Biochemist: What are the two sequences?

Structural biologist: The target is the Gins51 C-terminal domain-containing protein from Thermofilum: MSSSQVQSVLSRELLSSELEPLEKDFYKKALQAVKEAERAGDRVTAELLKNSVRLLFLLRLQKELRRVAEGEDVPQNIPEEEKAVIDFVRGVLSSLGEPSAAAEKQVKLQTLEESAPEARREEGVLVAFLKPYPRIVDKGLTLGPFKAGDVARIPKRIAEELSKENYVEVIG

The starting design is a 78-residue minibinder: MSEEERKRELFLEVIERIAELFFDAWMDKEDEEEKESLLEETERFLKEKRERLDPEDLEKYAEEFEREFRELLREFRR

Biochemist: And the site?

Structural biologist: It is a helical surface where hydrophobic target residues, including Leu31, Phe57, Phe88 and Val92, lie beside charged ones such as Arg54 and Glu80. The binder meets it mainly with its first two helices. All structures and binding effects here are computed, not measured.

Biochemist: Is swapping the binder's methionine 27 to leucine, lysine 35 to methionine and glutamate 66 to methionine expected to increase affinity?

Structural biologist: No, a large decrease is expected. Leu27 keeps target Leu31 but loses Lys50 and Arg54, and binder Asp28's salt bridge to Lys50 disappears. New contacts, including Met35 against target Leu31, apparently don't compensate. Position 66 stays outside the interface.

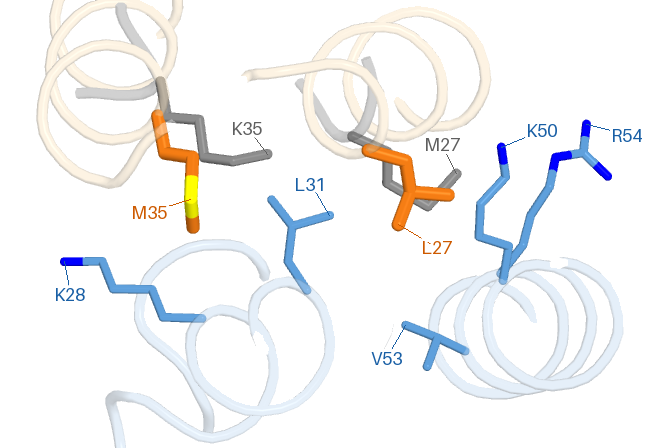
Methionine 27 to leucine and lysine 35 to methionine near target Leu31, Lys50 and Arg54, with old side chains gray, new ones orange and target residues blue. The close-ups each come from a single predicted structure, whose polar contacts are dashed; the text follows the consensus of the predictions, so the two can differ.

Biochemist: Could methionine 1 to phenylalanine, phenylalanine 11 to tyrosine and leucine 46 to methionine give a tighter hold?

Structural biologist: No, the predicted hold is looser. Tyr11 keeps target Val92 but trades Phe88 for Leu96; its hydroxyl may suit this greasy patch poorly. Met46 still meets Phe88, and Phe1 makes no lasting contact.

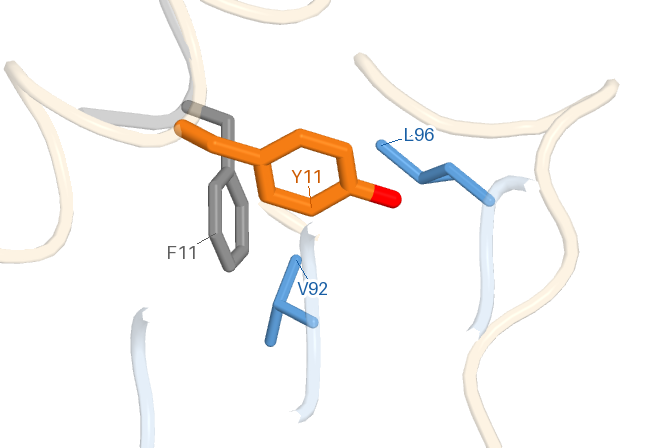
Phenylalanine 11 to tyrosine near target Val92 and Leu96, with the old binder overlaid on the new pose.

Biochemist: Are leucine 12 to tryptophan, alanine 19 to valine and phenylalanine 23 to methionine an improvement or a regression?

Structural biologist: A large predicted regression, with no reliable placement of the binder. Ala19 had rested against target Phe57 and Val85, with Phe23 also on Phe57. Extra bulk at 12 or 19 might crowd the interface, but that is a guess.

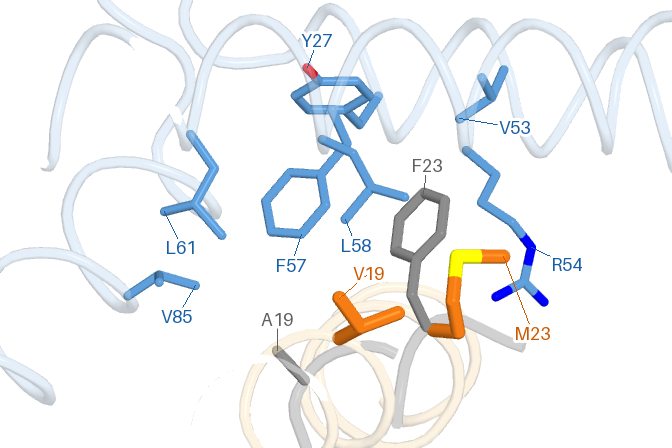
Phenylalanine 23 to methionine and alanine 19 to valine near target Tyr27, Phe57 and Val85.

Biochemist: Is the step with glutamate 16 to glutamine, methionine 27 to threonine and glutamate 36 to leucine neutral?

Structural biologist: No, it is predicted to be very detrimental. The binder shifts, Gln16 only grazes target Leu65, and the shorter Thr27 loses Arg54. Binder Glu20's salt bridge to Arg54 breaks too. These losses seem to outweigh removing Glu36's negative charge from beside target Glu80.

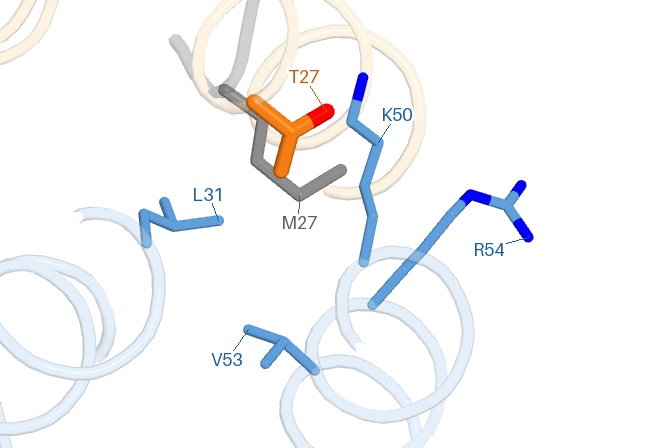
Methionine 27 to threonine near target Leu31, Lys50 and Arg54.

Biochemist: Do glutamate 16 to threonine, glutamate 30 to tyrosine and lysine 35 to glutamate improve binding?

Structural biologist: No, predicted binding is much worse, and no dependable pose emerges. Glu16 had leaned on target Leu65, and Glu30's backbone had hydrogen-bonded to target Lys35. Without new contacts to inspect, the cause stays unclear.

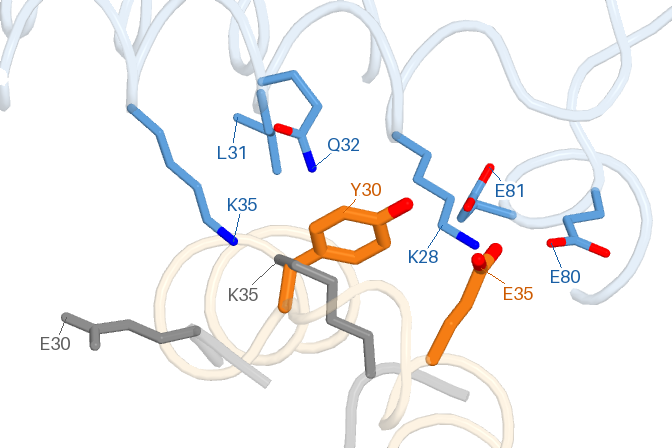
Glutamate 30 to tyrosine and lysine 35 to glutamate near target Leu31 and Lys35, with the variant placed in the earlier pose.

Biochemist: Should we expect higher affinity from glutamate 5 to tyrosine, leucine 39 to lysine and leucine 53 to valine?

Structural biologist: No, a decrease is expected. Lys39 gives up the leucine's contact with target Glu80 and forms no salt bridge, despite its opposite charge. The shorter Val53 no longer reaches Val92, and Tyr5 merely brushes Glu104.

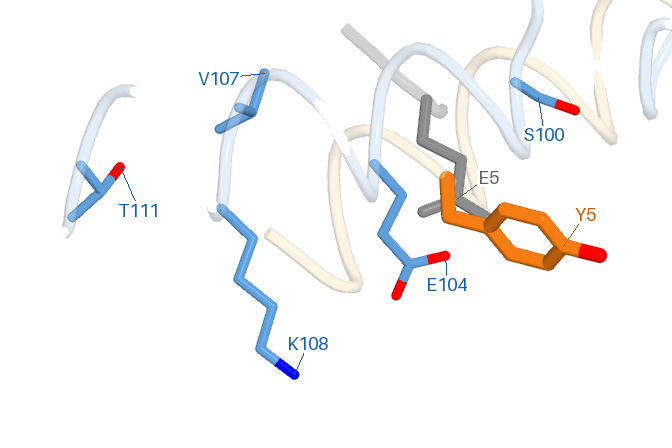
Glutamate 5 to tyrosine near target Glu104 and Val107.

Biochemist: Could glutamate 4 to arginine, phenylalanine 23 to methionine and leucine 72 to phenylalanine tighten the hold?

Structural biologist: Yes, a tighter hold is predicted, making this the best design so far, and all three swaps carry forward. The contacts don't readily explain it. Met23 keeps only target Phe57 among the ring's partners, Arg4 skims Glu98 and Pro99, and Phe72 is off the interface. Binder Ile15 gains target Leu65, but other contacts go. Evidently Met23 can be accommodated, despite its earlier showing.

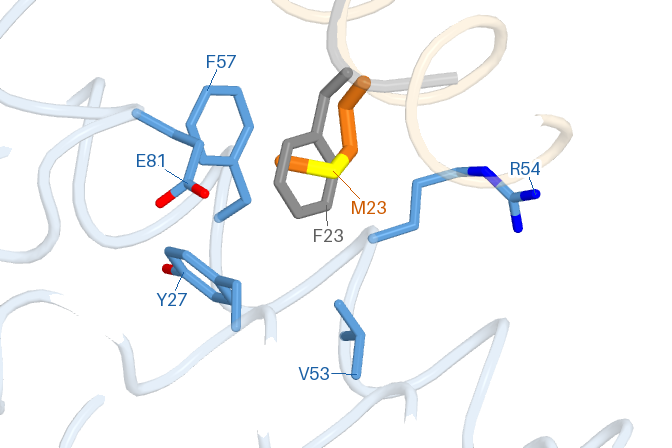
Phenylalanine 23 to methionine near target Tyr27, Arg54 and Phe57.

Biochemist: Against that design, are methionine 27 to leucine, threonine 42 to tryptophan and glutamate 66 to methionine an improvement or a regression?

Structural biologist: A large regression in the predictions. Leu27 retains the methionine's partners and Trp42 reaches target Val85, but binder Ile15 loses Leu65 and binder Phe22 loses Glu81. The bulky tryptophan may disturb the fit. Met66 again makes no steady contact.

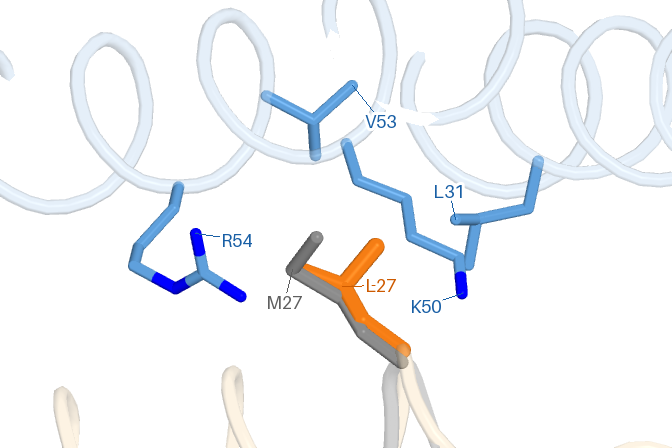
Methionine 27 to leucine near target Leu31 and Arg54, with the old binder overlaid on the new pose.

Biochemist: Is it neutral to change glutamate 9 to tyrosine, phenylalanine 22 to methionine and arginine 50 to glutamate?

Structural biologist: No, it is predicted to be detrimental. Arg50 hydrogen-bonds to target Ser95 and the backbone of Gly91. Glutamate, shorter and unable to donate such bonds, loses both, which plausibly hurts. Met22 trades target Glu81 for Phe57 and Val85, while Tyr9 stays clear.

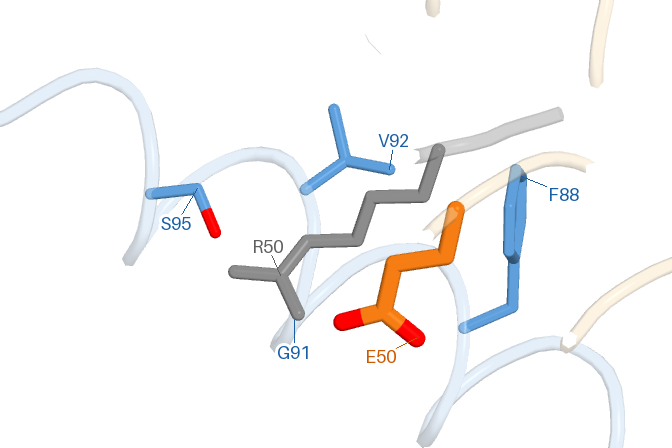
Arginine 50 to glutamate near target Phe88, Gly91 and Ser95.

Biochemist: Do methionine 27 to leucine, lysine 29 to alanine and glutamate 36 to aspartate improve binding?

Structural biologist: Yes, in the predictions, so all three join the best design so far. Leu27 narrows its contacts to target Leu31 and Arg54, while binder Met23 gains Arg54 and binder Lys35 settles against Leu31. Asp36 preserves a salt bridge to target Lys28, and Ala29 is off the interface. Neighbors may fit better, but Leu27 also appeared in two losing steps, so no single swap earns the credit.

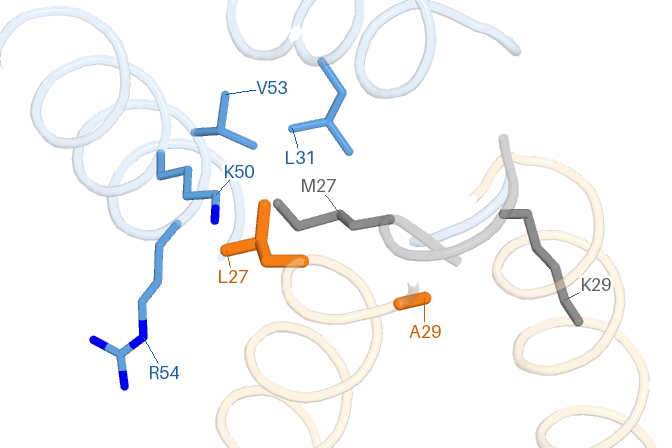
Methionine 27 to leucine and lysine 29 to alanine, with target Leu31, Lys50 and Arg54.

Biochemist: Are arginine 8 to isoleucine, alanine 19 to tryptophan and leucine 39 to phenylalanine expected to raise affinity?

Structural biologist: No, a decrease is expected, although each touches more of the target: Ile8 adds Leu96, Trp19 adds Leu61 and Val85, and Phe39 adds Ala84. Meanwhile binder Phe22 loses Glu81 and binder Glu43 loses Ala84, suggesting that the larger rings displace their neighbors.

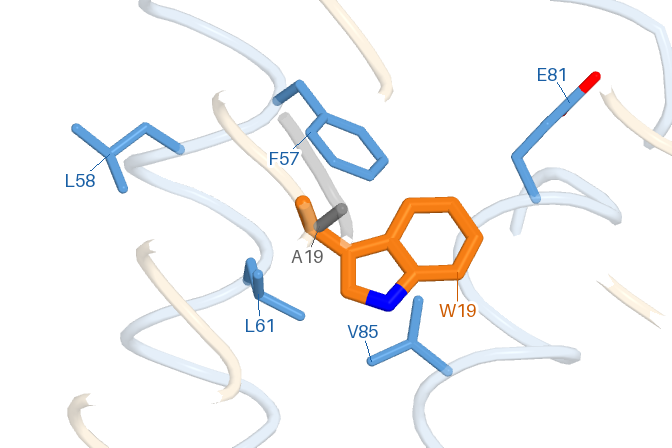
Alanine 19 to tryptophan near target Phe57, Leu61 and Val85.

Biochemist: Could alanine 19 to glutamate, glutamate 20 to serine and aspartate 36 to asparagine strengthen the hold?

Structural biologist: No, the modelled hold is far looser. Glu19 puts a charge among target Phe57, Leu61 and Val85, where shedding water is probably costly. Asn36 reduces the salt bridge with target Lys28 to a hydrogen bond. Ser20 still touches target Leu58.

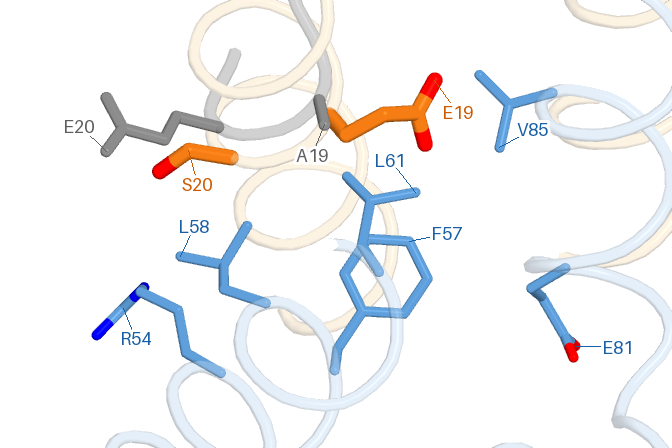
Alanine 19 to glutamate and glutamate 20 to serine near target Phe57, Leu58, Leu61 and Val85.

Biochemist: Would glutamate 13 to tyrosine, leucine 27 back to methionine and glutamate 43 to tryptophan be an improvement or a regression?

Structural biologist: A large predicted regression. Met27 regains target Lys50 and Val53, but binder Met23 loses Arg54, binder Lys35 loses Leu31 and binder Lys49 loses Phe88. Trp43 hardly meets target Ala84, where glutamate had rested, so it may fit poorly. Tyr13 makes no stable contact.

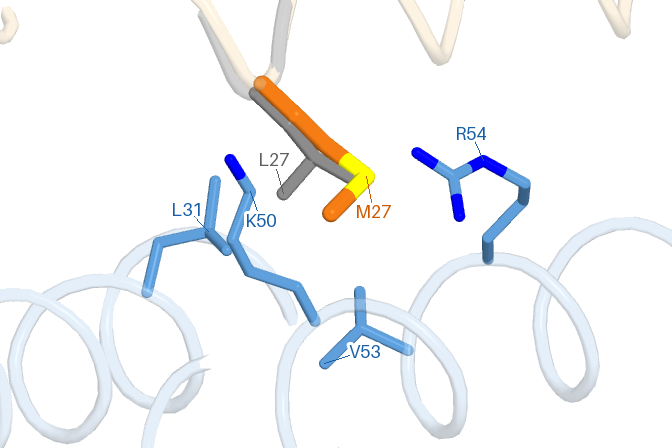
Leucine 27 to methionine near target Leu31, Lys50 and Arg54, with the old binder overlaid on the new pose.

Biochemist: Are phenylalanine 11 to tryptophan, leucine 39 to tyrosine and leucine 53 to serine neutral together?

Structural biologist: No, they are predicted to be strongly detrimental. Trp11, like tyrosine before it, leaves target Phe88 and meets Leu96. Tyr39 exchanges packing against Glu80 and Glu81 for a hydrogen bond to Glu80's backbone, and Ser53 loses Val92. Weaker hydrophobic packing is a likely cause.

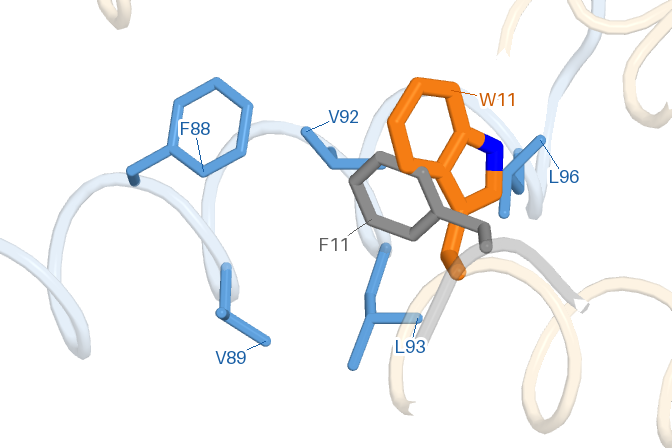
Phenylalanine 11 to tryptophan near target Phe88, Val92 and Leu96.

Biochemist: Do glutamate 5 to lysine, alanine 19 to tyrosine and leucine 53 to histidine help binding?

Structural biologist: No, predicted binding is much worse. Tyr19 extends to target Leu61 and Val85, perhaps crowding that spot. His53 loses Val92, as valine and serine did, and Lys5 finds no partner.

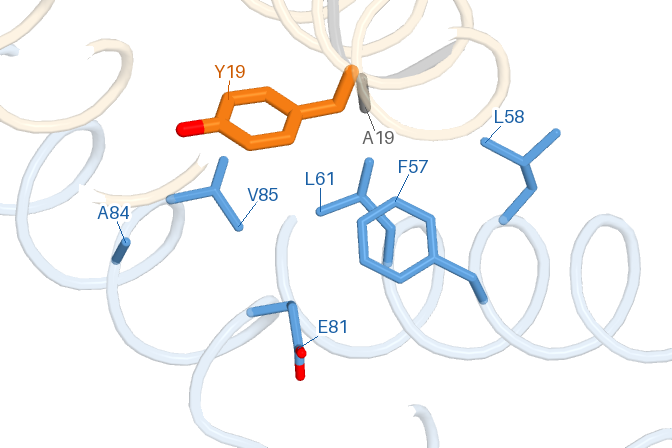
Alanine 19 to tyrosine near target Phe57, Leu61 and Val85.

Biochemist: Are aspartate 31 to glycine, leucine 39 to proline and leucine 46 to glutamate expected to increase affinity?

Structural biologist: No, a large decrease is expected, with no trustworthy pose. Proline could disrupt the second helix where Leu39 met target Glu80 and Glu81, and Glu46 would bring a charge to Phe88. Asp31 had only grazed the target.

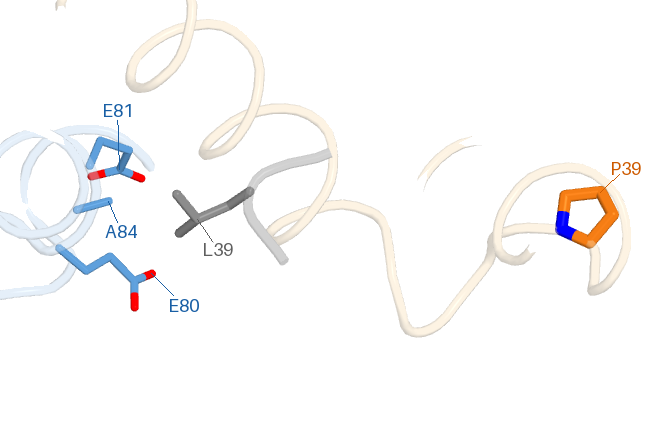
Leucine 39 to proline near target Glu80, Glu81 and Ala84, with the variant placed in the earlier pose.

Biochemist: Which design is best overall?

Structural biologist: The one that adds Arg4, Met23, Leu27, Ala29, Asp36 and Phe72 to the start. It is predicted to bind far better, with a confidently modelled interface: MSERERKRELFLEVIERIAELFMDAWLDAEDEEEKDSLLEETERFLKEKRERLDPEDLEKYAEEFEREFREFLREFRR

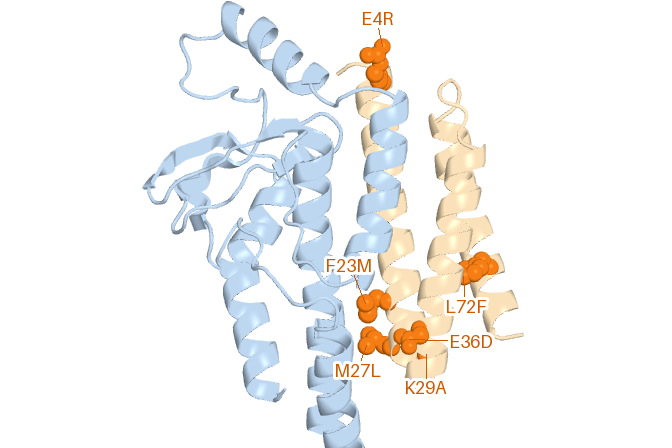
The final complex, with the target pale blue, the binder pale orange and side chains that differ from the start as orange spheres.

Biochemist: What does this target want from a binder?

Structural biologist: The predictions favor hydrophobic cover for target Phe88 and Val92, shared among binder Phe11, Ile15, Leu46, Leu53 and Phe65. They favor a small Ala19 against target Phe57, alongside Phe22 and Met23, with Trp26 and Leu27 on target Leu31 and Leu39 against Glu80 and Glu81. The favored polar anchors are binder Asp24 to target Arg54, Asp36 to Lys28, and Arg50 to Gly91 and Ser95.

They disfavor bulk or charge at binder position 19, larger rings at 11, shorter or polar replacements for Leu53, acids at 46 or 50, and proline in the second helix. Because the swaps came in groups, these position-by-position preferences remain inferences.